Designing a minibinder against a Bacillota PIN domain-containing protein

A surface that mixes charged and greasy side chains poses an awkward chemical problem. Covering hydrocarbon is favorable, but stripping water from a nearby charge is costly unless something takes the water's place. That is the situation at this mostly helical site on a PIN domain-containing protein from Bacillota, approached here with a 71-residue helical minibinder.

The target sequence is: MNKKMIVDTNILIRLFTKDDDTQIEQLVQLIEQGDIAFHVQSIVLLEAYWVLRKVYNFDKETILRVFEDFIEADEVELDEDGLVQRVLAHFRGVNVDLVNVYLAEKSKSLELSVLTWNAKDFRKLECEFYRPQDLI

The starting binder is: MSKEEAKRKLRRYLRTLEEDKAAGIYEWLPAFFAKLAAKRALKKSDDEEIRELGREIIKVYEEIEEEERKQ

Backbone model:
């Protein structure tokens, strides 16, 4: 059984971009040893998406394909089973910030409504939401 | 992992690699994990379909690497 370690966003960025030869060689060696499993928190994937989009200028489709394959690797454990998979699948079909798609999926799993002023985005997400003015 | 789950996962890896190769897309990290899974299958499994899937994955991986070397 592999020792589980939480990875930060920069570990993921190095793996996804290979923009530092020394660091990627260290990560490859670590993975090949088979002693470590990556525990990946949803918030870290959300941040990695933003960095890849805005700092590295990768397009949405490329990032999603890489993420969807990455989260299915034997060496990767997610913080909540099924959640990120649903978030990414939902995100493919909408033009809404990834964080809001995440909230819509959490809304469904927690059976809680979303409070938001952004009715424009949440109308597209098929979750129950209210603006503050709807409740006063 | 059951033999059927292993076959399903290896078929997915192979399909992804073949599609990426045909599209001229070279995403190193999915390919690396596919190769790693294939090597484990060849080392540990006595199921011929699993072993054949592993060999095909490695073949496609090496073709992708050869194309990258020509760059």
């Amino acid at each position: 059984m592999n020792k589980k370690m939480i990875v930060d966003t920069n570990i993921l960025i190095r793996l996804f971009t290979k923009d530092d030869d020394t660091q990627i060689e260290q990560l490859v060696q670590l993975i090949e040893q088979g002693d470590i499993a990556f525990h990946v928190q949803s918030i870290v994937l959300l941040e990695a998406y933003w960095v890849l989009r805005k700092v590295y200028n990768f397009d949405k489709e490329t990032i999603l394909r890489v993420f969807e394959d990455f989260i299915e690797a034997d060496e990767v454990e997610l913080d909540e089973d099924g959640l990120v998979q649903r978030v990414l699948a939902h995100f493919r079909g909408v033009n809404v910030d990834l964080v809001n798609v995440y909230l819509a999926e959490k809304s469904k799993s927690l059976e809680l409504s979303v409070l938001t002023w952004n009715a424009k985005d949440f109308r597209k997400l098929e979750c129950e939401f209210y603006r503050p003015q709807d409740l006063i | 992992m059951s033999k059927e789950e292993a076959k399903r996962k290896l078929r997915r890896y192979l399909r992804t690699l073949e599609e990426d190769k045909a599209a001229g897309i070279y995403e190193w990290l999915p390919a690396f994990f596919a190769k790693l899974a294939a090597k484990r299958a060849l080392k540990k499994s006595d199921d011929e379909e699993i072993r054949e899937l592993g060999r095909e994955i490695i073949k496609v991986y090496e073709e992708i690497e050869e194309e990258e070397r020509k760059q």

All the structures and outcomes here are model predictions, and none has been measured. Each step makes one or two substitutions in the best design so far, which I call the reference. At the outset that is the starting binder, which the model cannot place on the target with confidence.

Step 1 is Phe32Leu, in the binder's second helix, and if tested it should come out behind the reference. An aromatic ring gives way to a smaller, branched side chain. Neither version docks reliably, so there are no contacts to explain the loss, and Phe32 stays.

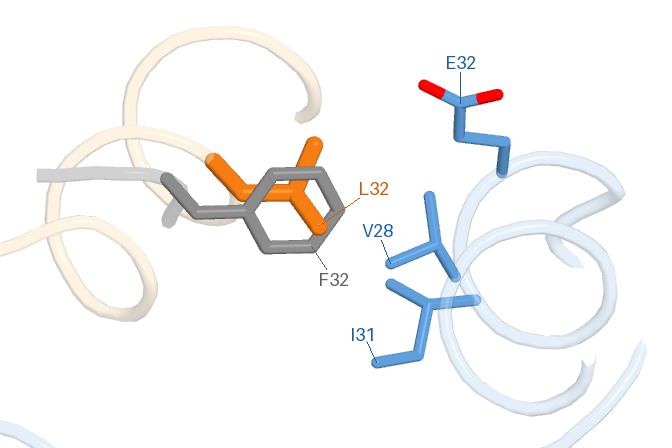
Binder Phe32Leu beside target Val28, Ile31 and Glu32, with the old side chain in gray, the new one in orange and target residues in blue. Dashes in these pictures mark polar contacts in a single prediction; only those that persist from model to model count as bonds in the text.

Step 2 is Thr16Val, in the first helix, and from what the model says it likely has no effect on binding. Valine keeps threonine's shape while replacing its hydroxyl with a methyl. The binder's placement remains uncertain, and the reference is unchanged.

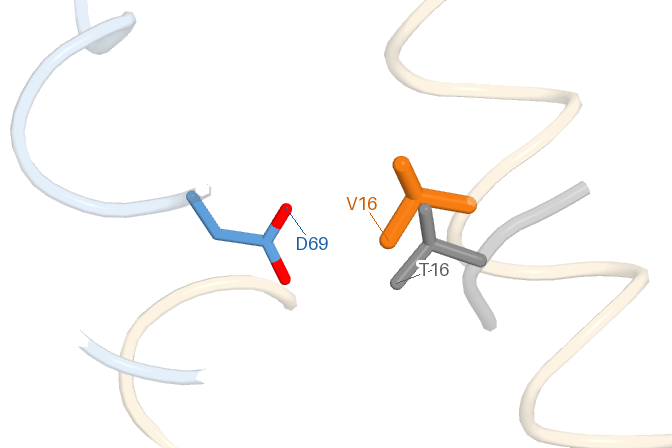
Binder Thr16Val, shown with target Asp69.

Step 3 pairs Asp20Asn in the first helix with Leu36Ile in the second, and predicted affinity is maintained. One removes a negative charge, and the other moves a hydrophobic branch closer to the backbone. With no dependable structure and neither tried alone, their separate effects are unknown. Neither is kept.

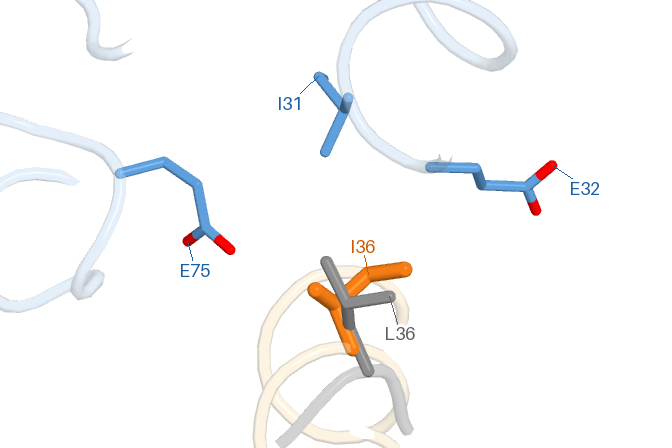
Binder Leu36Ile, shown with target Ile31, Glu32 and Glu75.

Under Lys9Leu, step 4, modelled affinity goes down. The first helix loses a positive charge, which could matter against a site rich in carboxylates, but that is a guess while the binding geometry is unresolved. The binder keeps Lys9.

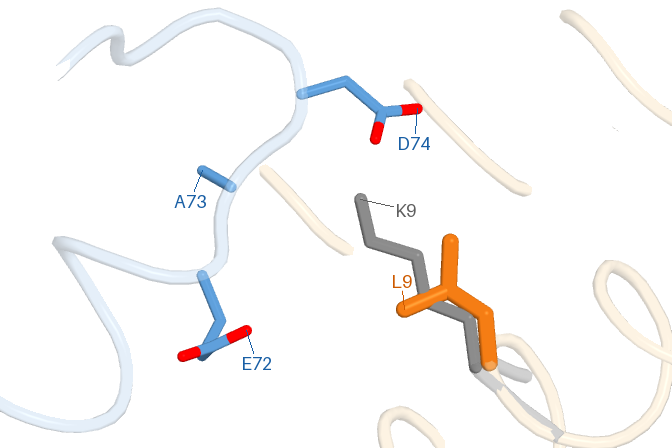
Binder Lys9Leu, shown with target Glu72, Ala73 and Asp74.

The Arg40Tyr variant of step 5 shows poorer predicted binding. A flexible, positively charged side chain on the second helix becomes a neutral aromatic one. Neither design settles on the target clearly enough to reveal a cause, and Arg40 is retained.

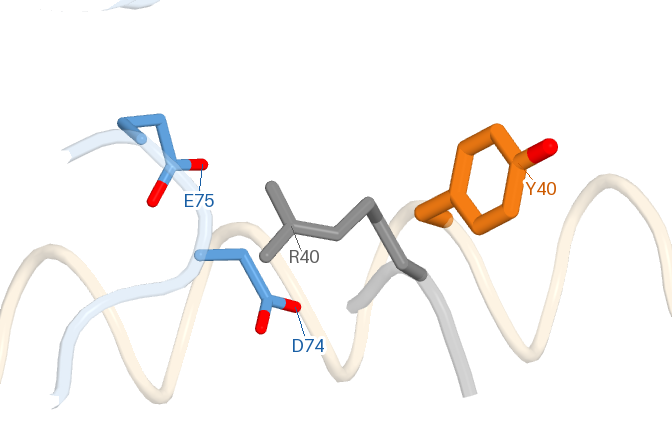
Binder Arg40Tyr, shown with target Asp74 and Glu75.

Step 6, Trp28Gln, is expected to weaken affinity for the target. It replaces a large indole on the second helix with a polar amide. Lost hydrophobic surface is a plausible reason, although there are no trustworthy contacts to check it against. Trp28 stays.

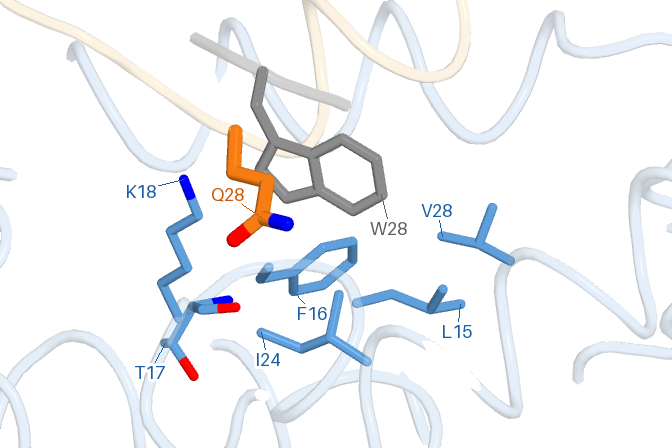
Binder Trp28Gln, shown with target Leu15, Phe16, Lys18, Ile24 and Val28.

Step 7 combines Tyr13Phe and Glu27Tyr, and in a test the pair should come out ahead of the reference. The model now places the binder well enough to read its contacts. Binder Tyr27, in the loop before the second helix, rests against target Thr62, Arg65 and Val66, while binder Phe13, on the first helix, only grazes target Asp69, Glu72 and Ala73.

Exchanging glutamate for tyrosine may both add packing surface and ease repulsion from an acidic site. Removing the hydroxyl at binder position 13 may also make that ring cheaper to bury. Since the substitutions arrive together, neither can take the credit alone, and both enter the new reference.

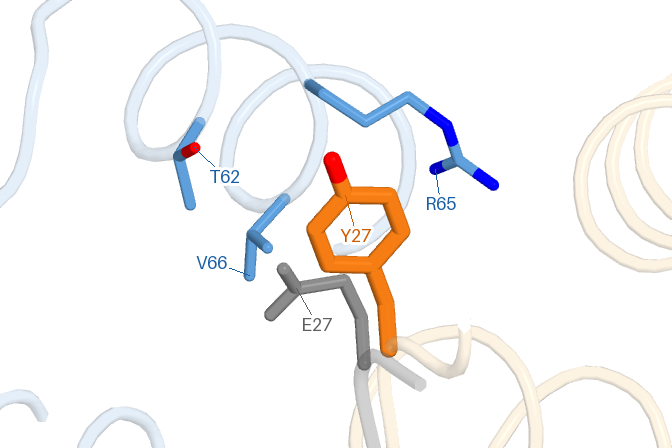
Binder Glu27Tyr, shown with target Thr62, Arg65 and Val66.

Step 8 is Arg12Tyr, which according to the model likely enhances binding. On the binder's first helix, the arginine forms a salt bridge with target Asp69, hydrogen bonds to the backbone of target Glu68, and lies against Glu68 and Glu72. The tyrosine keeps that backbone bond, hydrogen bonds to Asp69, and packs against Asp69 and Glu72. Nearby, binder Thr16 loses its packing against target Asp69.

Giving up a salt bridge on an acidic surface can therefore pay. My reading is that the stiffer ring covers this part of the target helix at less entropic cost while still offering a hydrogen bond donor. Tyr12 is carried forward.

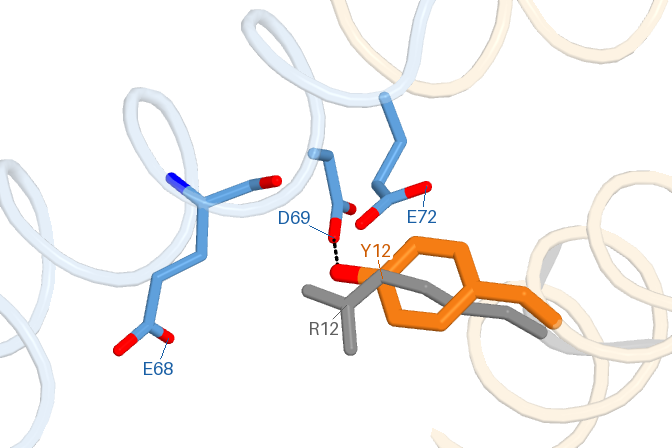
Binder Arg12Tyr, shown with target Glu68, Asp69 and Glu72.

Step 9 returns to Thr16Val, and computed affinity is improved. The threonine only brushes target Arg65 and Asp69, whereas the valine sits against Asp69, and binder Phe13 gains packing against target Ala73. The same substitution makes no difference in step 2, so the extra methyl probably helps only once the surrounding residues hold this helix against the target. Val16 joins the reference.

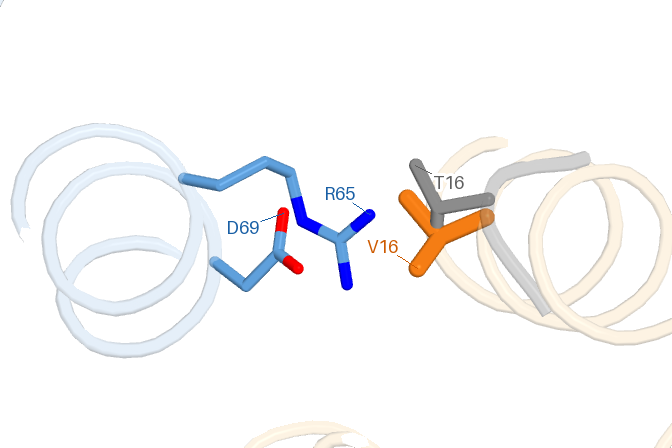
Binder Thr16Val, shown with target Arg65 and Asp69.

With Trp28Tyr in step 10, predicted affinity goes down sharply. In the reference, binder Trp28 nestles among target Leu15, Lys18, Ile24 and Val28 and hydrogen bonds to the backbone of Leu15. With tyrosine, the model no longer finds a convincing placement. Both tyrosine and the glutamine of step 6 can donate a hydrogen bond, so the indole's size and shape are probably what they fail to replace. Trp28 is kept.

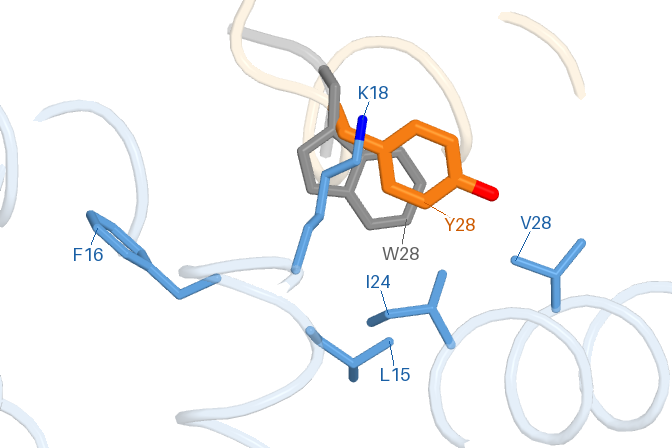
Binder Trp28Tyr, shown with target Leu15, Phe16, Lys18, Ile24 and Val28.

In step 11, the Phe32Leu variant shows essentially unchanged binding in the model. The phenylalanine lies against target Val28, Ile31 and Glu32, which the leucine scarcely reaches. Binder Leu36 picks up packing against target Ile31, while binder Tyr27 loses its packing against target Thr62 and Val66, and binder Trp28 loses its bond to the target backbone. The new contact may offset these losses, though it does not explain why the same substitution hurts in step 1. The reference keeps Phe32.

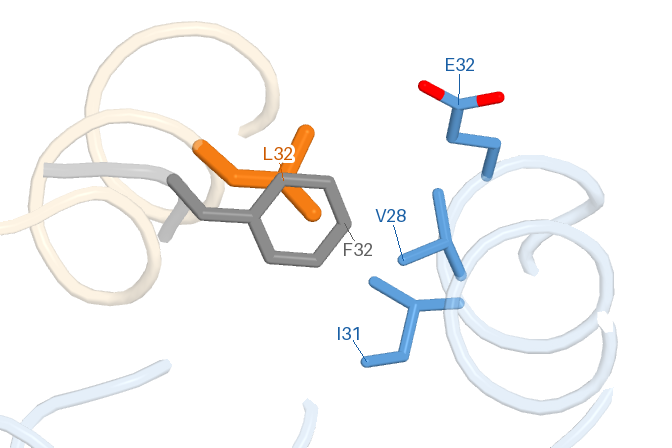
Binder Phe32Leu, shown with target Val28, Ile31 and Glu32.

Step 12 revisits Arg40Tyr, which is predicted to weaken affinity. Binder Arg40 forms salt bridges with target Asp74 and Glu75 and also leans on Asp74, while the tyrosine makes no lasting contact. These adjacent loop carboxylates seem to need a long, positively charged partner, which would fit step 5 too. The exchange that helps at binder position 12 does not transfer here, and Arg40 stays.

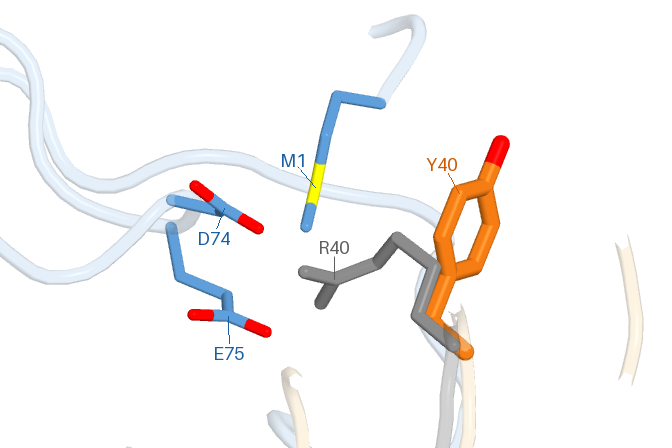
Binder Arg40Tyr, shown with target Met1, Asp74 and Glu75.

Step 13 is Leu29Phe, and if tested it should fall far behind the reference. The leucine, on the second helix, contacts target Leu15, whereas the phenylalanine meets target Phe16, Val66 and Phe70. Meanwhile binder Tyr27 loses its packing against target Thr62 and Val66, and binder Pro30 comes away from Val66. The larger ring finds hydrophobic partners, but it may wedge its neighbors off the surface in doing so. Leu29 is retained.

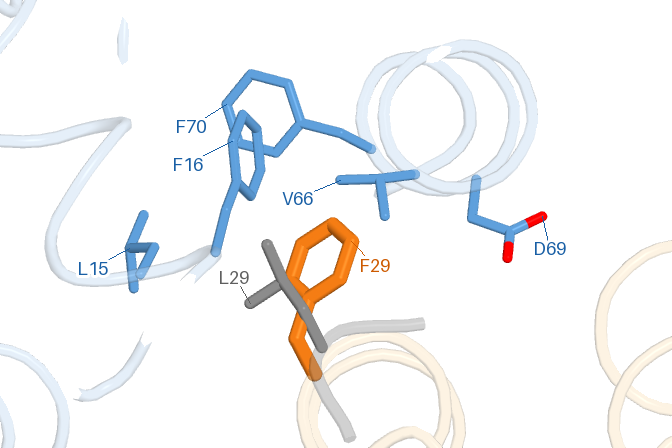
Binder Leu29Phe, shown with target Leu15, Phe16, Val66, Asp69 and Phe70.

Step 14 is Pro30Gly, and the model suggests it likely enhances binding. The proline, early in the second helix, rests on target Val66 and Asp69. Glycine gives up that packing and makes a backbone hydrogen bond to Asp69, plausibly because it has the amide NH that proline lacks.

The neighbors adjust as well. Binder Tyr12 gains packing against target Glu68, and its hydrogen bond to the target backbone moves from Glu68 to Asp69. Binder Val16 shifts from target Asp69 to Arg65, and binder Tyr27 leaves target Thr62. The benefit could come from the new bond, from this resettling, or from both. Gly30 goes into the reference.

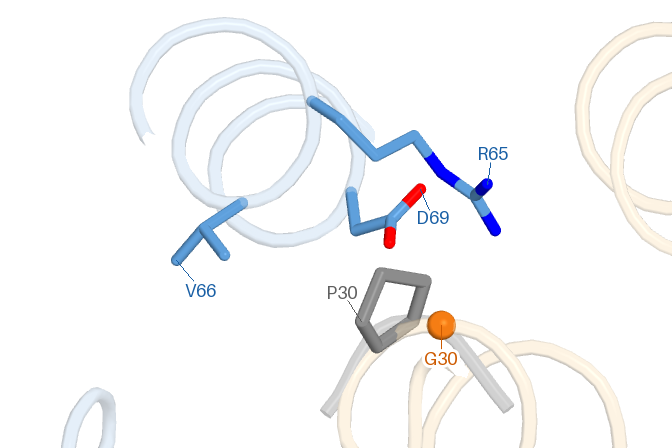
Binder Pro30Gly, shown with target Arg65, Val66 and Asp69.

Step 15 tries Phe32Leu on this background, and expected affinity is maintained. Once more, leucine only skims target Val28, Ile31 and Glu32, where phenylalanine packs. Binder Tyr27 gains contact with target Val66, binder Leu29 loses target Phe70, and binder Gly30 loses its bond to target Asp69. That the bond can go at no clear cost suggests it is not the whole explanation for step 14. The substitution is not adopted.

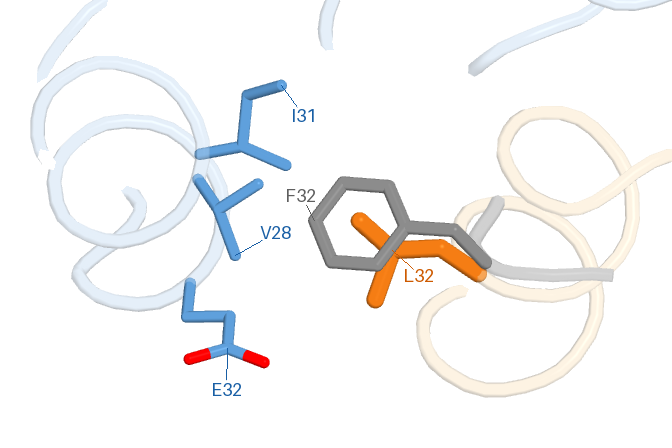
Binder Phe32Leu, shown with target Val28, Ile31 and Glu32.

Under Glu52Arg, step 16, computed affinity holds steady. This position is on the binder's third helix, and neither side chain has a persistent contact with the target. Reversing a charge away from the interface appears to offer little, even against an acidic site, and the reference stands.

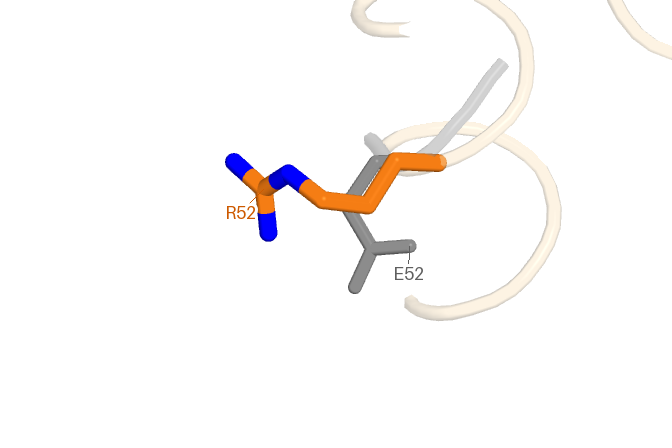
Binder Glu52Arg, with no target residue near enough to be drawn.

Step 17 combines Glu4Arg with Phe32Leu, and the variant shows about the same predicted binding. Binder position 4, on the first helix, makes no sustained target contact with either charge. Leu32 again loosens the contact with target Val28, Ile31 and Glu32, and binder Leu36 moves onto Ile31. Binder Leu29 loses target Phe70, and the bond from binder Gly30 to target Asp69 disappears. Neither substitution is carried forward.

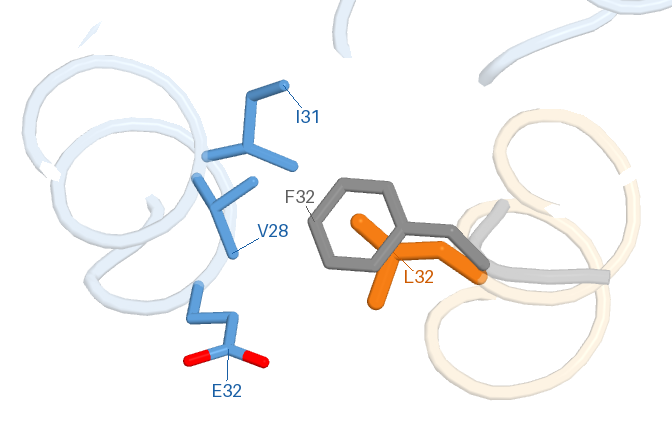
Binder Phe32Leu, shown with target Val28, Ile31 and Glu32.

The best design overall is the one from step 14, carrying Arg12Tyr, Tyr13Phe, Thr16Val, Glu27Tyr and Pro30Gly. It is predicted to bind far better than the starting binder, and the model is confident about its interface.

Its sequence is: MSKEEAKRKLRYFLRVLEEDKAAGIYYWLGAFFAKLAAKRALKKSDDEEIRELGREIIKVYEEIEEEERKQ

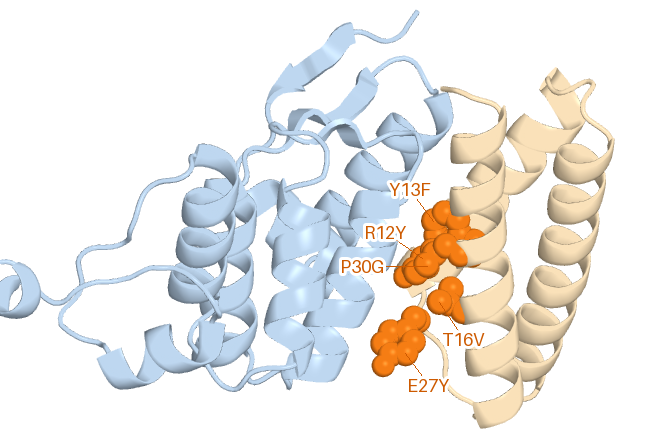
The whole final complex, with the target in pale blue, the binder in pale orange and the side chains that differ from the start as orange spheres.

What the predictions favor against this target is a closely fitted hydrophobic center on the binder's second helix. Binder Trp28 covers target Leu15, Lys18, Ile24 and Val28, and binder Leu29 fits against target Leu15, Phe16 and Phe70. Binder Phe33, which is never varied, extends the patch to target Ile31, Phe70, Ala73 and Glu75. Glycine is preferred to proline at binder position 30, and position 32 accepts phenylalanine or leucine once the interface is established.

Along the target helix running from Thr62 to Glu72, the predictions favor neutral side chains that pack: a hydrogen-bonding tyrosine at binder position 12, valine at 16, and Phe13 with Tyr27, which are supported only as a pair. Charges belong where they have partners, most clearly binder Arg40 opposite target Asp74 and Glu75. Binder Lys9 also pairs with target Asp74, which may explain step 4. Binder Arg8 and Asp20 form salt bridges with target Glu72 and Arg65 respectively, though neither is tested alone.

The changes to avoid, on these predictions, are shrinking the binder's Trp28, enlarging Leu29 to an aromatic ring, and removing the positive charge at position 9 or 40. Adding positive charge at positions that do not reach the target is expected to gain nothing.